# Nanobody substitutions at a proline-bearing strand

A proline sits within a strand at this binding site, offering a nonpolar ring and no backbone NH for hydrogen bonding. It belongs to the target, a gamma-butyrobetaine hydroxylase-like N-terminal domain-containing protein.

Target sequence: MSDAPANIRALQSEQILELTWENQAAVRIPYKHLRGECPCASCRNEWTGELILDPSTIRPDLKLEGMEPIGNYAIRLGWNDGHSSGLYTWETLERLALPFRG

Starting nanobody: QVQLVESGGGLVQPGGSLRLSCAASGFTDPNIVYINEGWFRQAPGQGLEAVAAIKVSDGITYYADSVKGRFTISRDNSKNTLYLQMNSLRAEDTAVYYCAAAVVYRGPDLSLTGYWGQGTLVTVSS

The two are predicted to dock like this:
């Protein structure tokens, strides 16, 4: 019906974002993967998609400090490294979840 | 428990106006930190389309390009009721309209849960 997940849960002690789409098993995406794949202009070139973010700078104690729904199409994720400019559309989350399905 | 009930659908001619309402209850959980409400629609034989949304705490709104300038989302916080004012209606606006809420809870973990109404039919026809 909708590309939006029915539920999103930040499992802080496990450093995992758990997403559940309607009629599907839950999928778990590691925080490091989400943070490393942040689509914002500070992390990726808007025109080429090239990664600007140096993955070695991602802190090992990463925590999700906030989730904010944006319209009906995305969430903004706020991290404990101060970064909160990444808008993850439901399409992007579905794409990022693919390697972790199963 | 959050519950959403739509009303205000019906038959209307092209160029006409209609206002949908969505009565919400159950937003009293002290662990709620964000509420984002919105409208989706599904035309016959089509997928679900996001129409408009509003962030409950500050009133910031979002609209699909197909409805910008014609539809207005609003909320009466004292009545816990969401509205969609639909002006300049066109045949392609014919659909079942669903009220929805995305609710963020803070507990030991952080979670986002979606809630849906049952839908209300809007038919735009001569």
């Amino acid at each position: 019906m909708s590309d939006a997940p029915a539920n999103i849960r930040a499992l802080q002690s496990e450093q995992i974002l758990e997403l559940t789409w309607e009629n599907q098993a839950a999928v778990r995406i590691p925080y490091k993967h989400l943070r490393g794949e942040c689509p914002c202009a500070s992390c990726r070139n808007e025109w080429t998609g090239e990664l600007i973010l140096d993955p070695s700078t991602i802190r090992p104690d990463l925590k999700l400090e906030g989730m904010e729904p944006i319209g009906n199409y995305a969430i903004r994720l706020g991290w404990n490294d101060g970064h909160s400019s990444g808008l993850y559309t439901w399409e992007t989350l579905e794409r990022l979840a693919l390697p972790f399905r199963g | 428990q959050v519950q959403l009930v739509e009303s205000g659908g019906g038959l209307v001619q092209p160029g006409g106006s209609l206002r949908l309402s969505c009565a919400a209850s159950g937003f009293t959980d002290p662990n709620i930190v964000y509420i984002n409400e919105g409208w989706f629609r599904q035309a016959p034989g089509q997928g679900l389309e996001a129409v408009a949304a509003i962030k409950v705490s500050d009133g910031i709104t979002y609209y699909a390009d197909s409805v910008k300038g014609r539809f207005t989302i609003s909320r009466d916080n004292s009545k816990n009721t969401l509205y969609l004012q639909m002006n300049s209606l066109r045949a392609e606006d014919t659909a079942v309209y669903y009220c929805a809420a995305a609710v963020v809870y803070r507990g030991p973990d952080l979670s986002l849960t979606g809630y849906w109404g049952q839908g209300t039919l809007v038919t735009v026809s001569s």

Numbering is sequential along each chain and follows no antibody scheme. Every substitution is made in the binder, on the best design so far, called the baseline. All structures and binding changes here are computed, and none has been checked by measurement.

## Trial 1

What does A to N at position 102, in CDR3, do?

The modelled interaction gets much weaker. The alanine rests against target P69, and the variant has no reliable pose. A polar amide may be a poor partner for the proline ring.

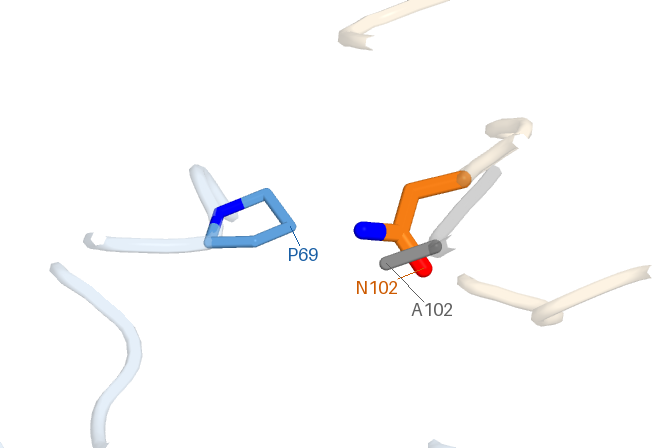
A to N at position 102 near target P69, with the old side chain gray, the new one orange and the target blue. The close-ups each come from a single predicted structure, whose polar contacts are dashed; only those that persist from model to model count as bonds in the text.

## Trial 2

How do Y to W at position 62 (CDR2) and R to E at position 106 (CDR3) fare?

The calculation strongly disfavors them. In the baseline, binder Y62 covers target I70 and G71, while binder R106 grazes target E65. The variant cannot be placed confidently, so crowding by the indole and repulsion between glutamates remain guesses.

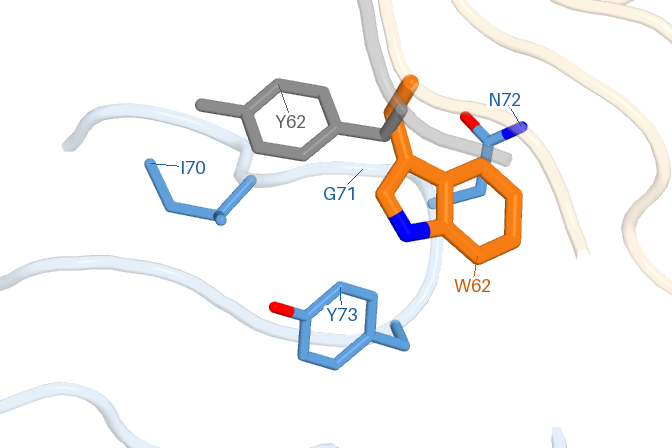
Y to W at position 62, with target I70, G71, N72 and Y73.

## Trial 3

What follows from L to D at position 110, in CDR3?

It is predicted to weaken binding greatly. The leucine pairs its backbone with target A10 and lies against target G66 and M67. Aspartate yields no dependable pose, plausibly because burying a charge there is costly.

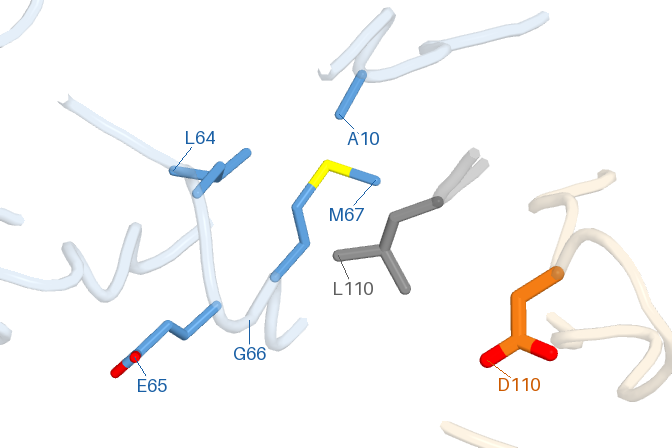
L to D at position 110, overlaid on the baseline pose near target A10, G66 and M67.

## Trial 4

What if CDR3 takes V to M at position 104 and L to E at position 112?

The modelled interaction becomes far weaker. Both original side chains touch target P69, and binder L112 also pairs backbones with target I8. No convincing pose emerges. A charge beside the proline is a likely cause, although the methionine could contribute.

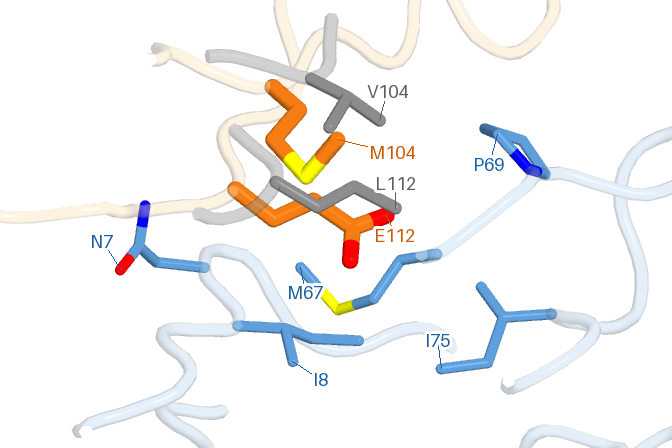
V to M at position 104 and L to E at position 112, overlaid on the baseline pose near target I8, M67 and P69.

## Trial 5

How does CDR3 respond to S to E at position 111 and G to R at position 114?

The pair is favored by the calculation and enters the baseline. The glutamate keeps serine's contact with target R9 and adds a hydrogen bond to target N7. Where glycine pairs with target A6, arginine, in a shifted pose, reaches target P69 and the G71 backbone. Either longer side chain could account for the gain.

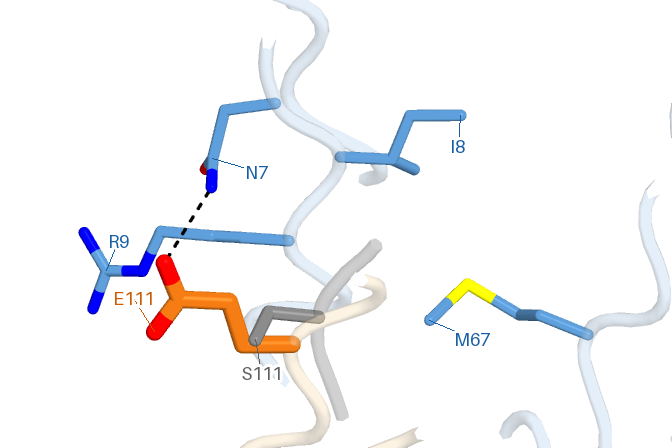
S to E at position 111, with target N7, I8 and R9.

## Trial 6

What is the effect of I to V at position 35, in CDR1?

It is predicted to strengthen binding and is carried forward. Isoleucine touches target E68, whereas valine has no lasting contact. The pose shifts again, settling binder Y34 against target E68 and P69, and binder N36 against that proline, so the benefit may be indirect.

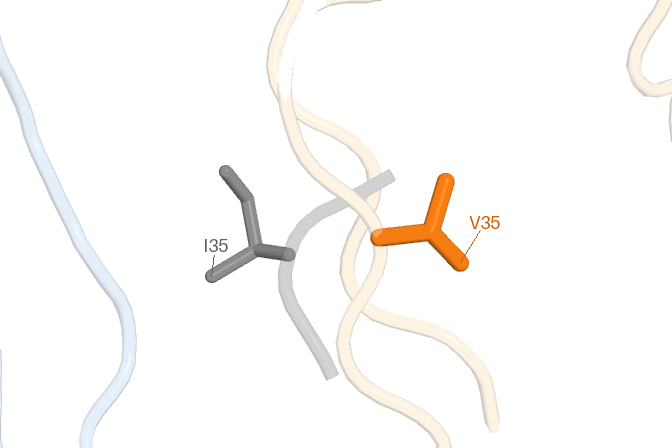
I to V at position 35, with the old binder overlaid on the new pose and no target residue near enough to draw.

## Trial 7

Does N to E at position 36, in CDR1, matter?

Predicted binding is essentially unchanged, and the baseline keeps asparagine. Both residues touch target P69 and hydrogen-bond to the target G71 backbone. Glutamate also reaches target I70 and N72, but these extra contacts bring no evident gain.

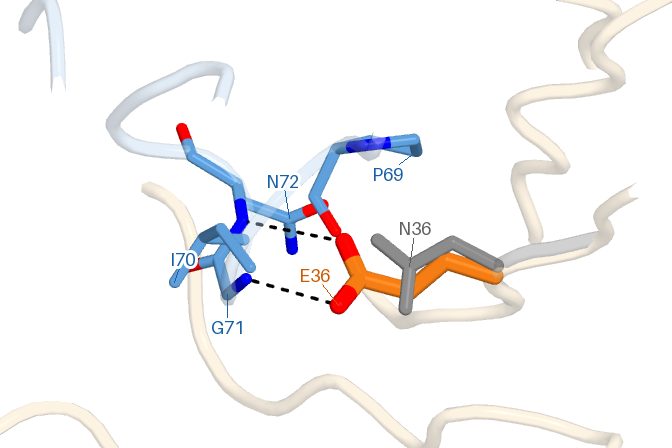
N to E at position 36, with target P69, I70, G71 and N72.

## Trial 8

What comes of Y to I at position 34 (CDR1) with E to S at position 111 (CDR3)?

The modelled interaction gets much weaker. Isoleucine loses the tyrosine's packing and hydrogen bonds with target E68 and P69. Serine still touches target R9 but lets go of N7. Both losses plausibly contribute.

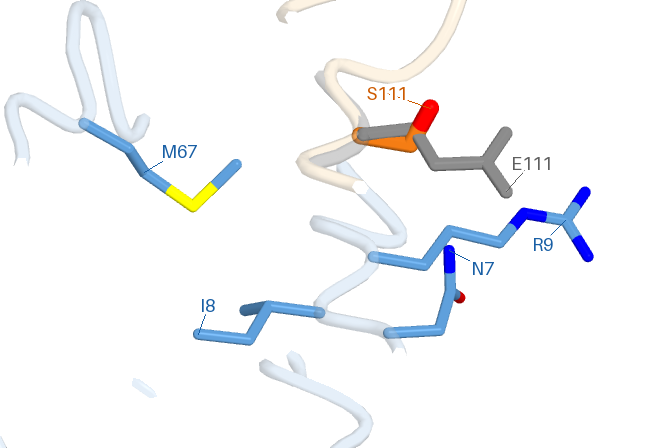
E to S at position 111, with target N7, I8 and R9.

## Trial 9

How do L to N at position 110 and R to I at position 114 affect CDR3?

They are heavily disfavored by the calculation. In this baseline, the leucine meets target L64, G66 and M67, and the arginine lies along target A4 and A6. The variant's placement is uncertain, but the result fits the idea that position 110 suits polar groups poorly.

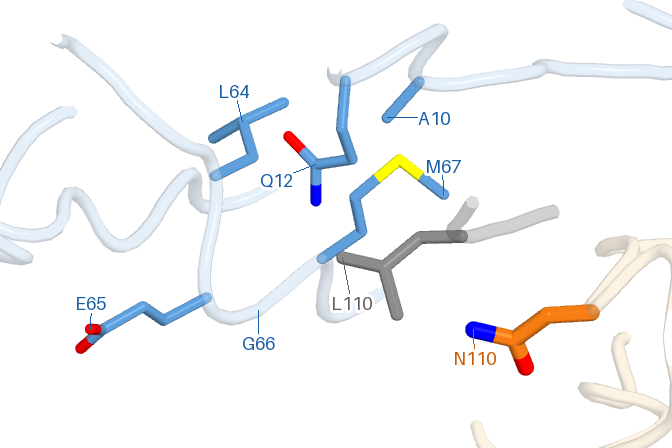
L to N at position 110, overlaid on the baseline pose near target A10, L64, G66 and M67.

## Trial 10

What happens with A to I at position 53 and K to P at position 55, in CDR2?

Binding is predicted to weaken. Isoleucine keeps alanine's contact with target G71, but proline gives up the salt bridge to target E68. Binder A52 also loses its backbone hydrogen bond to target N72, suggesting that bulk or rigidity disturbs the local fit.

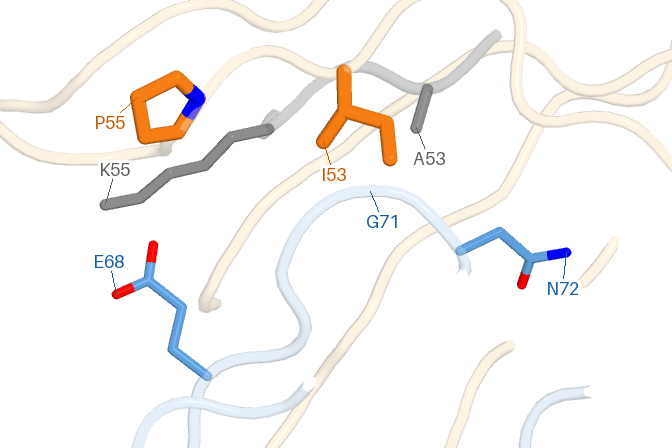
A to I at position 53 and K to P at position 55, with target E68, G71 and N72.

## Trial 11

How does Y to F at position 34, in CDR1, compare?

The calculation disfavors it. Without the hydroxyl, the hydrogen bonds to target E68 and the P69 backbone disappear, and the ring no longer stays in contact. The hydroxyl probably holds the ring in place in this baseline.

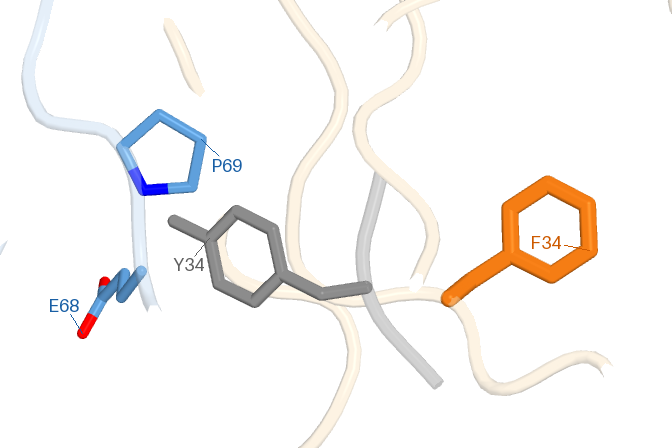
Y to F at position 34, with target E68 and P69.

## Trial 12

What about Y to R at position 62 (CDR2) with R to K at position 106 (CDR3)?

The modelled interaction gets weaker. Position 62 trades packing against target I70, G71 and Y73 for a salt bridge with target E68, and approaches the like charge of target R76. Position 106 loses its hydrogen bond to the target E65 backbone. Together these costs seem to outweigh the new bridge.

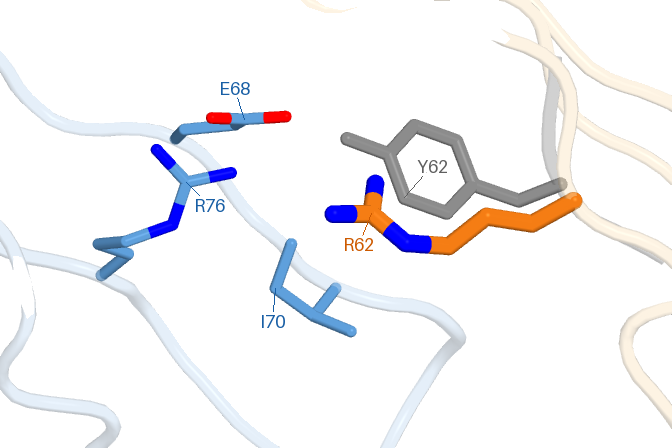
Y to R at position 62 near target E68, I70 and R76, with the old binder overlaid on the new pose.

## Trial 13

Where do Y to L at position 34 (CDR1) and A to F at position 102 (CDR3) lead?

They are predicted to strengthen binding, and both join the baseline. Leucine abandons the tyrosine's contacts, while phenylalanine extends beyond target P69 to target A4 and W90. Binder R114 also gains a salt bridge with target D3. Broader nonpolar packing may more than repay the lost tyrosine, though neither substitution is tested alone.

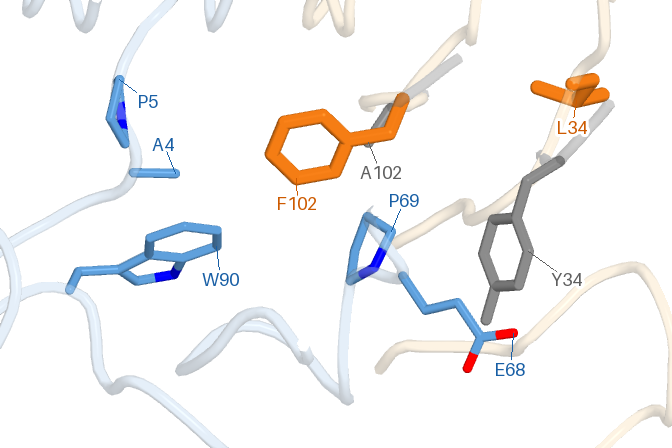
Y to L at position 34 and A to F at position 102, with target A4, E68, P69 and W90.

## Trial 14

What results from E to S at position 111 and R to K at position 114, in CDR3?

The pair is disfavored by the calculation. Lysine preserves arginine's contacts, including the bridge to target D3, whereas serine loses target N7. That points tentatively to position 111, although binder N36 also loses its hydrogen bond to target G71.

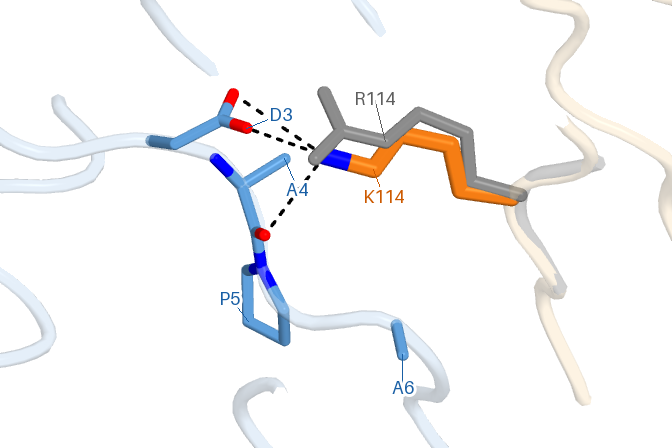
R to K at position 114, with target D3, A4, P5 and A6.

## Trial 15

What do Y to E at position 62 (CDR2) and V to D at position 104 (CDR3) bring?

The modelled interaction stays about level, so the baseline stands. Glutamate only brushes target I70, G71 and Y73, and aspartate replaces a valine already scarcely in contact. New packing by binder L110 may offset the missing ring.

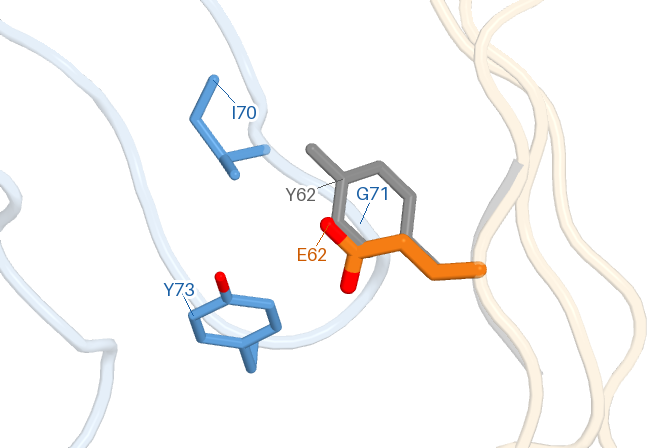
Y to E at position 62, with target I70, G71 and Y73.

## Trial 16

How do A to K at position 53 (CDR2) and L to M at position 110 (CDR3) perform?

They are predicted to weaken binding sharply. Methionine adds contacts around target L64 to G66. Position 53, however, moves from target G71 to N72, which loses its contacts with binder framework residues F40 and A50. Lysine may crowd that loop, but methionine cannot be cleared.

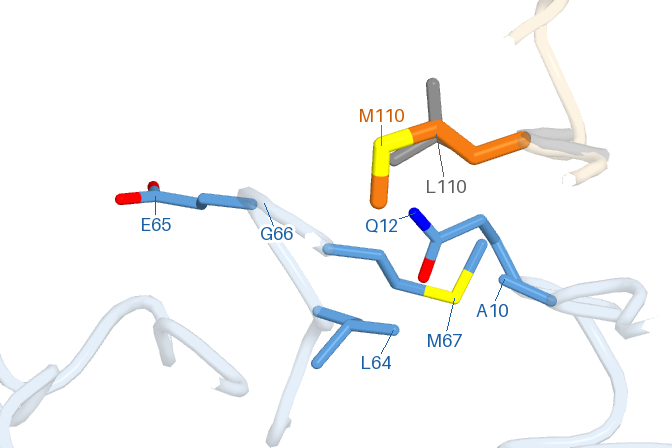
L to M at position 110, with target A10, L64, E65 and G66.

## Trial 17

What if CDR3 carries L to F at position 110 and R to S at position 114?

The calculation disfavors this by a wide margin. The original residues pair backbones with target A10 and A6, and no trustworthy pose remains. The ring may fit poorly, and serine cannot replace arginine's charge beside target D3.

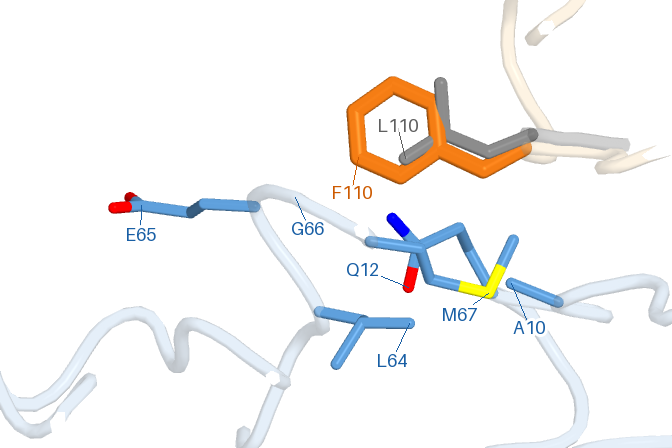
L to F at position 110, with target A10, L64, G66 and M67.

## Trial 18

What is the effect of K to R at position 55 (CDR2) and R to L at position 114 (CDR3)?

The modelled interaction weakens. Position 55 keeps its bridge to target E68. Leucine retains backbone pairing with target A6 but loses the bonds to target D3 and A4, making it the likelier cause.

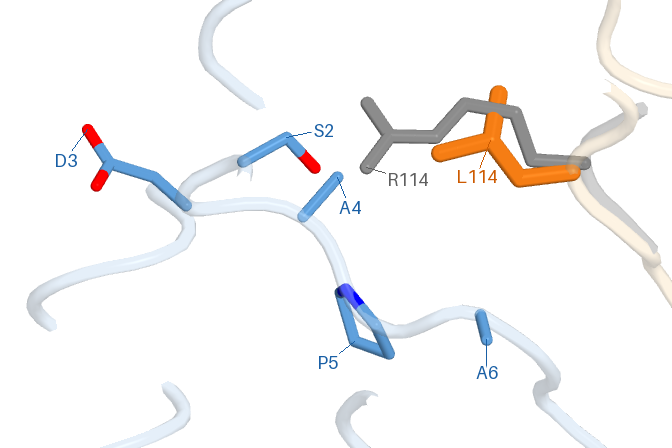
R to L at position 114, with target S2, D3, A4 and A6.

## Trial 19

How do K to T at position 55 (CDR2) and D to N at position 109 (CDR3) fare?

Predicted binding holds roughly steady, and neither is adopted. Like aspartate, asparagine touches target A10 and L11 and hydrogen-bonds to the target Q12 backbone. Threonine loses the bridge to target E68, which appears dispensable here.

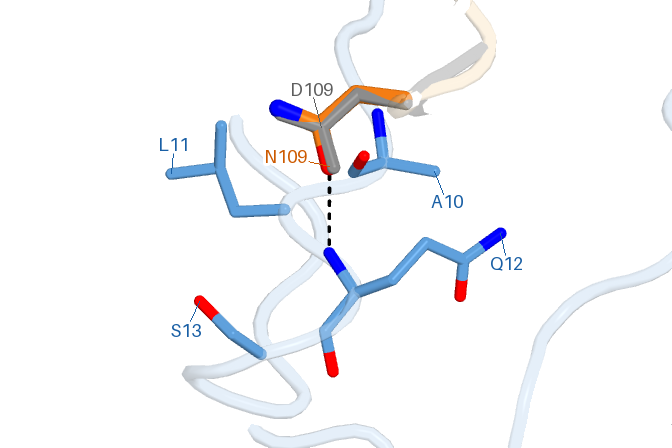
D to N at position 109, with target A10, L11, Q12 and S13.

## What this target wants

The best design comes from trial 13, and the calculation favors it greatly over the start. It carries L34, V35, F102, E111 and R114.

Final sequence: QVQLVESGGGLVQPGGSLRLSCAASGFTDPNIVLVNEGWFRQAPGQGLEAVAAIKVSDGITYYADSVKGRFTISRDNSKNTLYLQMNSLRAEDTAVYYCAAFVVYRGPDLELTRYWGQGTLVTVSS

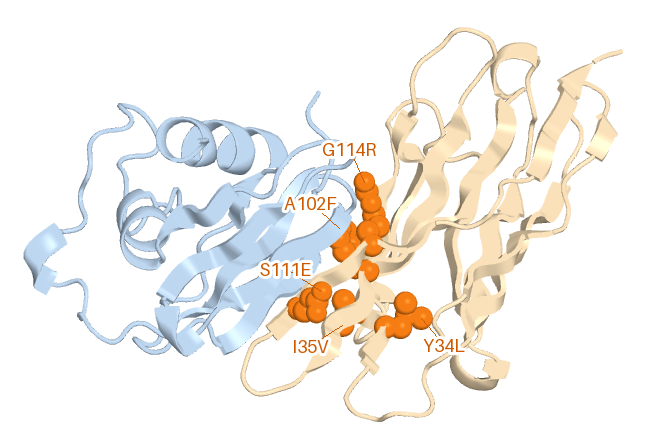
The final complex, with the target pale blue, the binder pale orange and side chains that differ from the start as orange spheres.

The predictions favor a CDR3 whose backbone at positions 110, 112 and 114 pairs with target A10, I8 and A6. Along it, they prefer leucine at 110, glutamate at 111 beside target N7 and R9, and arginine at 114 near target D3. Around target P69, they favor nonpolar cover from binder V35, F102 and L112. Binder A53 stays small beside target G71, while the framework meets target N72. Many of these preferences rest on paired substitutions and remain inferences.

The calculations argue against aspartate at binder position 110 and asparagine at 102 and, less certainly, against other replacements at 110, charge at 112, bulk at 53 and an uncharged residue at 114. Binder positions 36, 55, 62, 104 and 109 accept some polar alternatives, and the value of tyrosine at 34 seems to depend on its neighbors. Extra contacts alone do not guarantee stronger predicted binding.